A methionine on a long helix of the target lies at the heart of this binding site, where the first and third helices of the starting binder both rest against it. The target is a DUF4878 domain-containing protein from Candidatus Adlerbacteria, and the design is a three-helix minibinder of 64 residues.

Target sequence: MNDSLPEGERKLIFKRWEFWIGVLVLIIGTIFTRNYLEWVGDQAVVRMQNILAREEWQRMEAESGNLEAAYRADAYGGATPEETLRLFVEALEKEDFVLASKYFVVEKQEENLKELKLGSNQFFINAYHNGRLVPPSGVGSSGIYEIEVFPQNENTAFGVRLTKNPFTNKWKILEL

Starting binder: SMMLRRYVRYAARLYRKVRAGGKLTEEEKKAMKEMREYVLKNPEDEEEMEIFFAFYNYLAFKSA

Every structure and binding effect described here is computed, and none is measured. Each mutant is made from the running best, initially the starting binder, and compared with it.

Binder Lys17, in helix 1, has no lasting contact with the target. What does K17R do?

Result: Predicted binding is essentially unchanged, and Lys17 stays. The arginine forms a hydrogen bond to target Thr156, so an added contact need not bring an advantage.

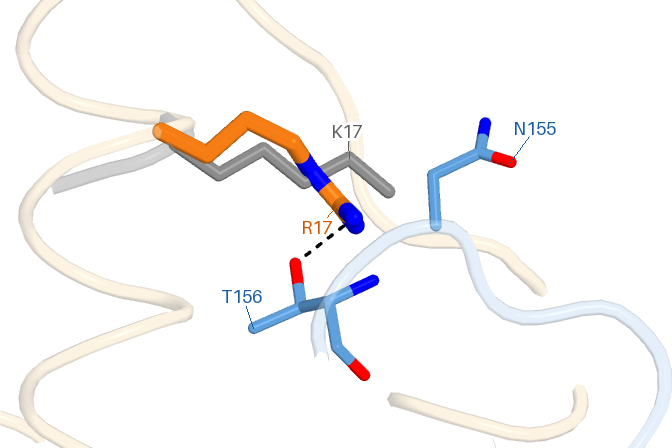
K17R is shown with the old side chain in gray, the new one in orange, and target Asn155 and Thr156 in blue. In every panel, a dashed line is a polar contact in that particular model; the discussion ignores those that don't recur across predictions.

Next door, binder Arg16 only grazes target Met48. How does R16L, which trades its charge for a hydrophobic group, fare?

Result: The mutant ties with the running best in silico and is set aside. Leucine brushes target Val45, and binder Tyr10 settles against target Ala157. Neither residue at position 16 appears to contribute much.

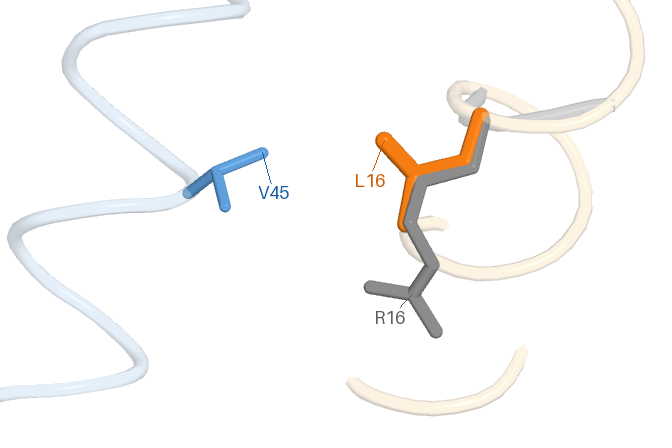
R16L is shown with target Val45.

Binder Ala31, in helix 2, makes no regular contact with the target. What comes of enlarging it with A31I?

Result: No real change in binding is predicted, and alanine remains. The branched isoleucine does not engage the target either.

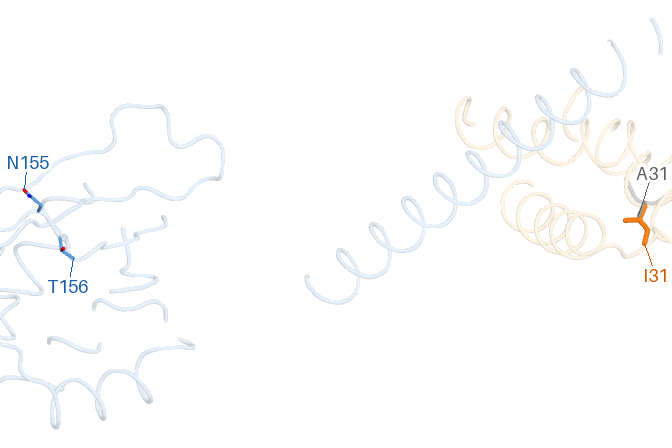
A31I appears with target Asn155 and Thr156.

At the start of helix 1, binder Met2 leans on target Leu176. What is the effect of M2I?

Result: The two designs perform alike in silico, so Met2 stays. Isoleucine has no persistent target contact, which suggests that touching Leu176 from here is worth little in this design.

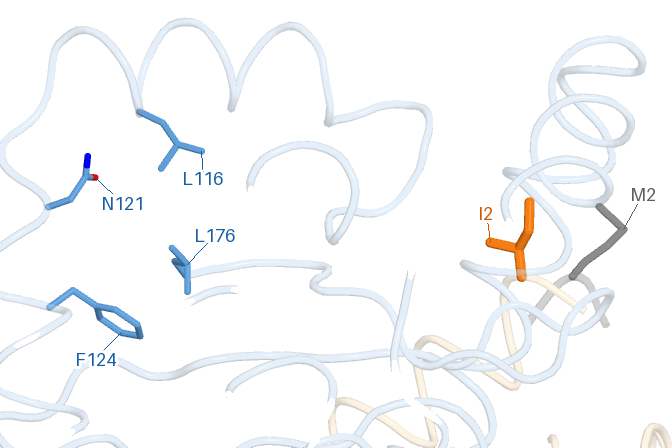
M2I is drawn with target Leu116, Asn121, Phe124 and Leu176.

Binder Tyr15, in helix 1, lies against target Gly41 and Val45. It also hydrogen-bonds to the Asp42 side chain and the backbone of Glu38 and Asp42. What happens with Y15Q?

Result: The mutation is predicted to impair binding and is dropped. Glutamine only skims Gly41, and binder Arg19 loses its salt bridge to target Glu38. Glycine leaves a hollow on a helix surface, and a flat aromatic ring probably covers it better than a flexible amide.

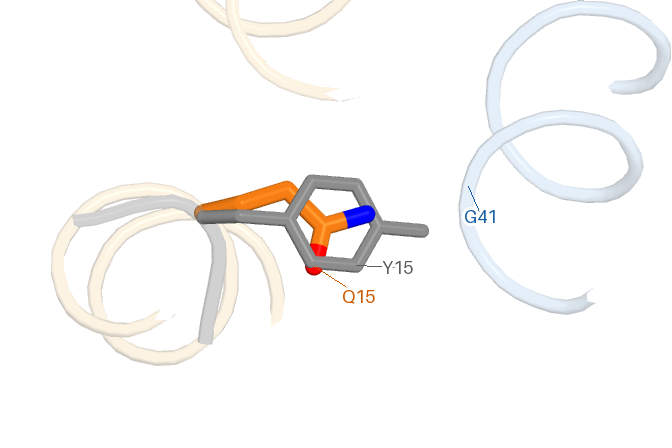
Y15Q is shown with target Gly41.

Binder Met3 in helix 1, Asn42 and Glu44 in a loop, and Glu46 in helix 3 all lack stable target contacts. How does M3Y/N42H/E44S/E46P compare?

Result: This mutant outperforms the running best in silico and takes its place. Tyr3 packs against target Glu115 and Gly119 and hydrogen-bonds to Asn121, while the binder backbone at positions 2 and 3 bonds to Glu115. The other new residues stay clear of the target. Anchoring the start of helix 1 is a plausible explanation, but the mutations arrive together and none can take sole credit.

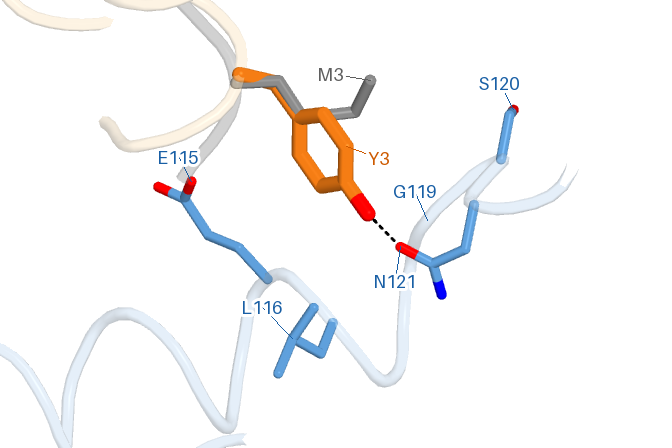
M3Y appears with target Glu115, Leu116, Gly119, Ser120 and Asn121.

In helix 2, binder Ala31 still has no partner on the target. What does A31M do?

Result: It is predicted to boost binding and is carried forward. Methionine meets the ring of target Phe123. Its long, flexible side chain may span a gap that alanine and isoleucine cannot, although isoleucine was tried in an earlier design.

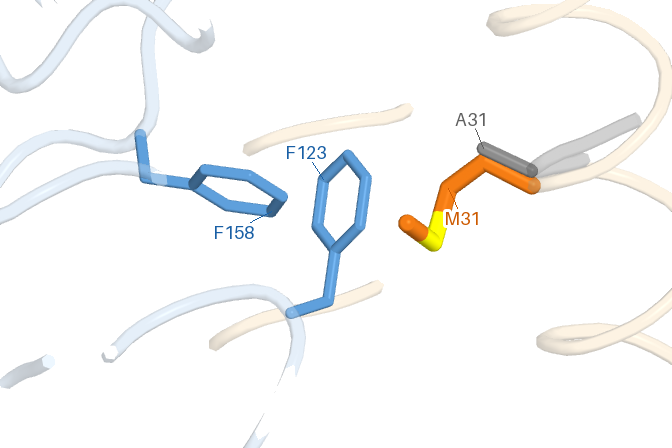
A31M is drawn with target Phe123 and Phe158.

Binder Glu28, also in helix 2, hydrogen-bonds to target Thr156 while sitting near the like charge of Glu154. What follows from shortening it with E28D?

Result: The mutant underperforms in silico, and Glu28 stays. Aspartate remains near Glu154 but loses the bond to Thr156, and binder contacts around target Phe158 rearrange. It seems to keep the electrostatic cost without the compensating bond.

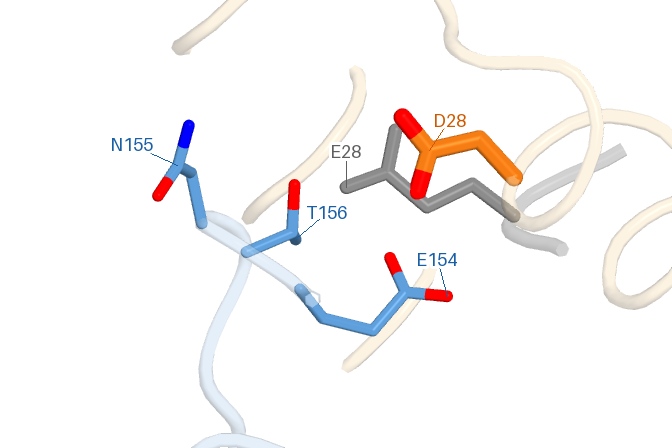
E28D is shown with target Glu154, Asn155 and Thr156.

E28L replaces that same glutamate, bonded to target Thr156 and close to Glu154, with an uncharged side chain. How does it fare?

Result: Binding is predicted to diminish sharply, so leucine is rejected. It holds no target contact, and binder Arg13 loses its salt bridge to target Glu148. Both substitutions suggest that reaching Thr156 with a polar group matters more than escaping the nearby charge.

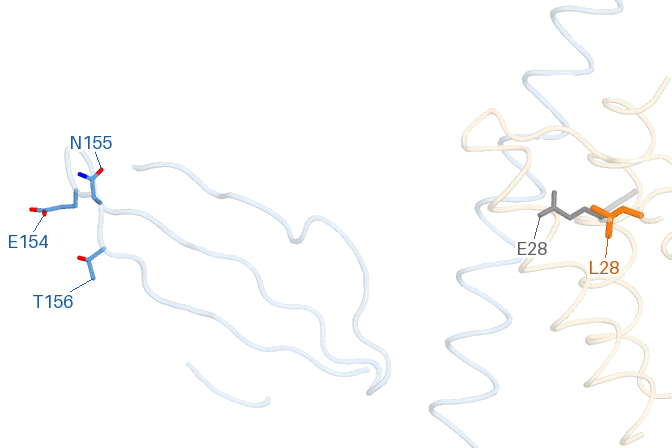
E28L is shown with target Glu154, Asn155 and Thr156.

In helix 3, binder Glu47 forms a salt bridge with target Arg47 and rests on target Ile51. What is the effect of E47S?

Result: The mutant underperforms by a wide margin in silico and is discarded. Serine touches neither partner, and backbone bonds from the binder's first residues to target Glu111 and Glu115 also vanish. The lost charge pair is a likely cause, perhaps because it helps seat the whole binder.

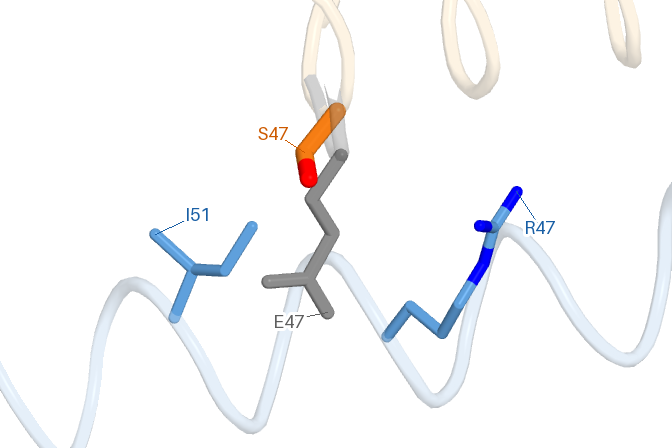
E47S appears with target Arg47 and Ile51.

Binder Tyr10, in helix 1, lies along target Thr156, Ala157 and Phe158. What happens when Y10F removes its hydroxyl?

Result: The mutation is predicted to impair binding severely, and Tyr10 stays. Phenylalanine keeps Phe158 but exchanges Thr156 and Ala157 for target Phe123. The hydroxyl may help position the ring, though it has no evident hydrogen bond to the target and the contacts do not fully explain so large a loss.

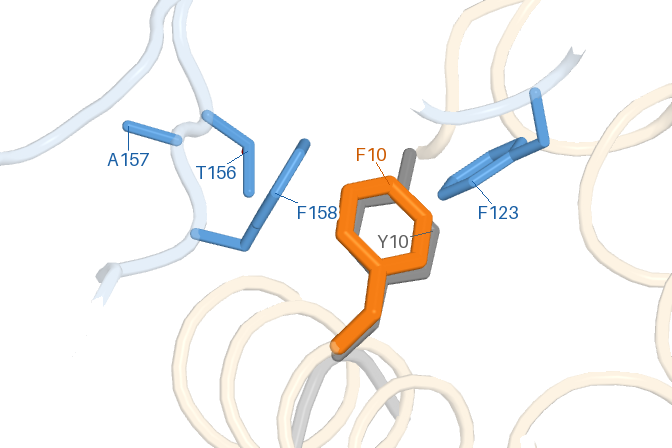
Y10F is drawn with target Phe123, Thr156, Ala157 and Phe158.

Binder Tyr3 touches target Glu115, Gly119 and Asn121, hydrogen-bonding to Asn121 and, through its backbone, to Glu115. How does the smaller ring of Y3H compare?

Result: It underperforms heavily in silico and is not kept. Histidine retains Gly119 and the Asn121 bond, but the backbone of binder residues 1 to 3 lets go of target Glu111 and Glu115. Bonding to Asn121 is apparently not enough to secure this end of the helix.

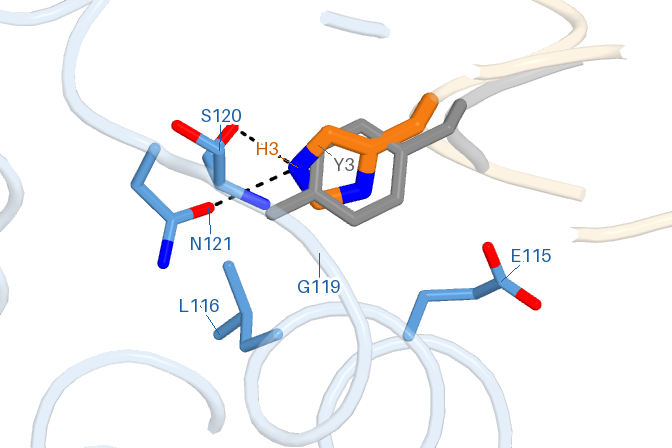
Y3H appears with target Glu115, Leu116, Gly119, Ser120 and Asn121.

One turn along helix 1, binder Arg6 hydrogen-bonds to target Asn121 and lies against Phe158 and Leu176. What does R6M do?

Result: Binding is predicted to improve, and this mutant becomes the running best. Methionine gives up the hydrogen bond but keeps both hydrophobic partners, which probably suit an uncharged neighbor better. Binder Arg9 also gains a bond to the backbone of target Leu176, and binder Lys17 bonds to target Thr156.

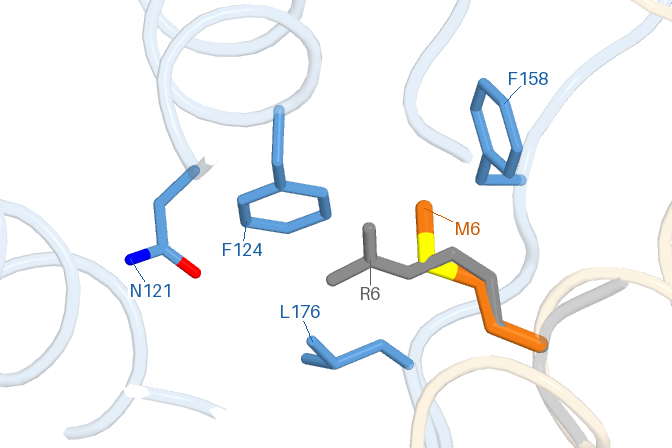
R6M is shown with target Asn121, Phe124, Phe158 and Leu176.

Binder Tyr3 still covers target Glu115 and Gly119 and bonds to Glu115 and Asn121. What comes of making it aliphatic with Y3L?

Result: Predicted binding holds about level, and Tyr3 is retained. Leucine keeps only the backbone bond to Glu115. Since histidine loses that bond and fares much worse, the backbone's placement may matter more than the contacts of the ring.

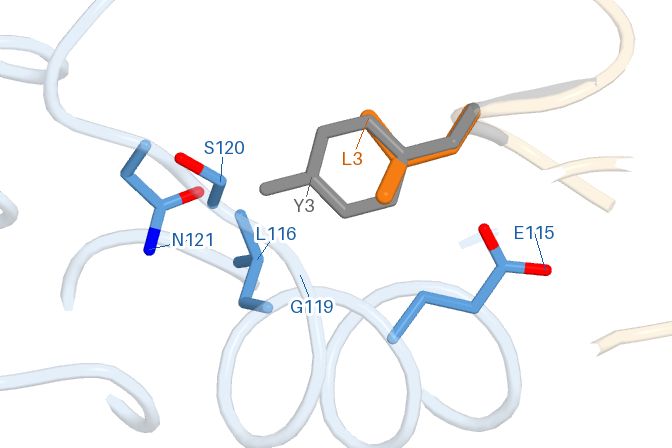
Y3L is drawn with target Glu115, Leu116, Gly119, Ser120 and Asn121.

In helix 1, binder Tyr3 engages target Glu115, Gly119 and Asn121, binder Met6 rests on target Phe158 and Leu176, and binder Arg13 pairs with target Glu146 and Glu148. In helix 2, binder Tyr38 just brushes target Glu115. How does Y3S/M6Y/R13I/Y38T fare?

Result: The combination is predicted to diminish binding greatly and is dropped. The binder shifts on the target, and none of the new residues keeps a stable contact. Removing several anchors along helix 1 probably unseats it, but the blame cannot be assigned to one mutation.

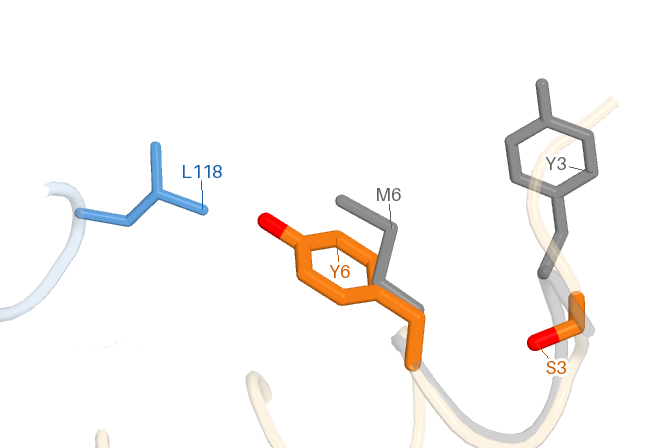
Y3S and M6Y are shown with target Leu118.

Binder Ser1, just ahead of helix 1, hydrogen-bonds to target Glu115. What is the effect of S1D?

Result: The mutant underperforms in silico, so Ser1 stays. The aspartate's backbone bonds to target Glu111 and Glu115, but its negative charge sits near both. Repulsion likely outweighs those bonds.

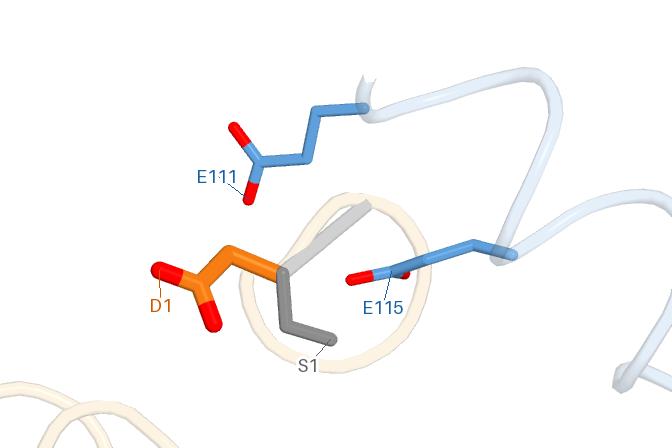
S1D appears with target Glu111 and Glu115.

Binder Met2 now nestles among target Phe104, Asn112, Glu115 and Leu116, and binder Tyr10 lies along target Thr156 to Phe158. Binder Glu28 bonds to target Thr156, while binder Asn57, in helix 3, grazes target Leu37. What happens with M2L/Y10F/E28Y/N57R?

Result: Binding is predicted to be strongly impaired, and none of these mutations is kept. Leu2 adds target Leu176 to the old packing, Phe10 keeps the tyrosine's partners, Tyr28 hydrogen-bonds along target Glu154 to Thr156, and Arg57 still only grazes Leu37. However, binder residues 1 to 3 lose their hydrogen bonds to target Glu115. That loss may contribute, as may Y10F, which is harmful alone, but the effects cannot be separated.

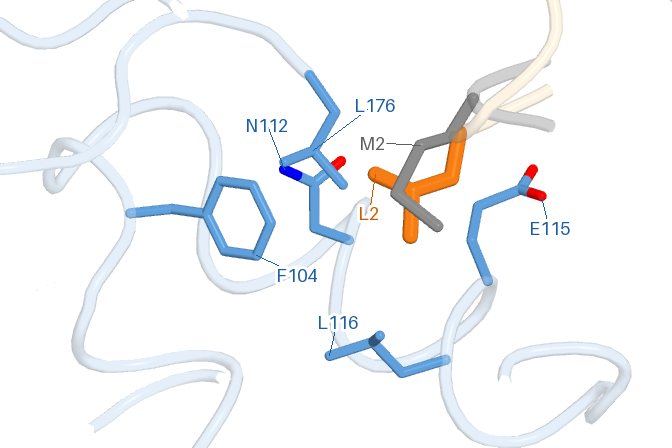
M2L is drawn with target Phe104, Asn112, Glu115, Leu116 and Leu176.

Binder Arg5, in helix 1, forms salt bridges with target Glu55 and Glu175, packs against Met48, and sits near the like charge of Lys108. How does R5I compare?

Result: The mutation is predicted to diminish binding, and Arg5 remains. Isoleucine makes only glancing contact with target Ile51 and Glu175. The salt bridges appear to be worth more than relief from Lys108.

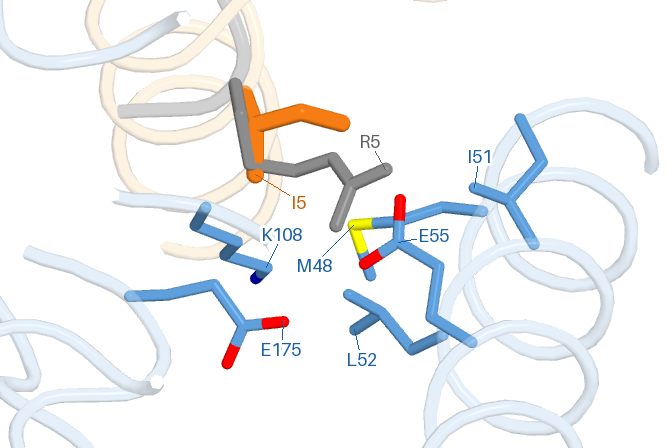
R5I is shown with target Met48, Ile51, Leu52, Glu55, Lys108 and Glu175.

Binder Glu47 pairs with target Arg47 and touches target Ile51. What does shortening it with E47D do?

Result: The mutant is on a par with the running best in silico, and Glu47 stays. Aspartate loses Ile51 but preserves the salt bridge. Taken with the serine mutant, this suggests that charge matters more than length here.

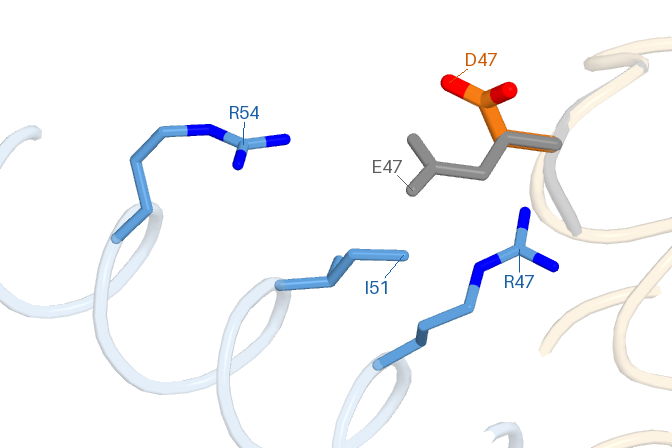
E47D appears with target Arg47, Ile51 and Arg54.

The best design overall carries M3Y/R6M/A31M/N42H/E44S/E46P. It far outperforms the starting binder in silico, and its interface is predicted with confidence.

Final binder: SMYLRMYVRYAARLYRKVRAGGKLTEEEKKMMKEMREYVLKHPSDPEEMEIFFAFYNYLAFKSA

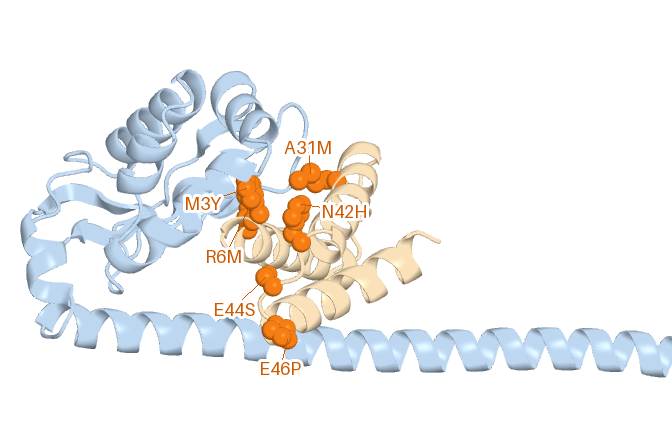
The final complex is shown with the target in pale blue, the binder in pale orange, and side chains that differ from the start as orange spheres.

The predictions favor a binder that holds both the target's long helix and the neighboring strands and loops. Along that helix, they favor tyrosine at binder position 15 over target Gly41, and an acidic residue of either length at position 47 facing target Arg47. Binder Val8, Ile51, Ala54, Phe55, Tyr58 and Phe61 supply further modelled packing, though no mutant tests them.

Toward the target's acidic Glu55, Glu146, Glu148 and Glu175, the models place arginines at binder positions 5, 9 and 13, of which only Arg5 is tested alone. Against target Phe123, Phe158 and Leu176, they favor methionine at positions 6 and 31. The target loop around Thr156 is best served by tyrosine at position 10 and the full reach of glutamate at position 28. At the binder's beginning, they favor serine over aspartate at position 1, and tyrosine or leucine at position 3, which keep the backbone bonded to target Glu115.

The predictions argue against adding negative charge beside target Glu111 and Glu115, removing the salt bridges of binder positions 5 and 47, and replacing several helix 1 anchors at once. They also warn against assuming that a conservative swap is harmless: aspartate can stand in for glutamate at binder position 47, but not at position 28.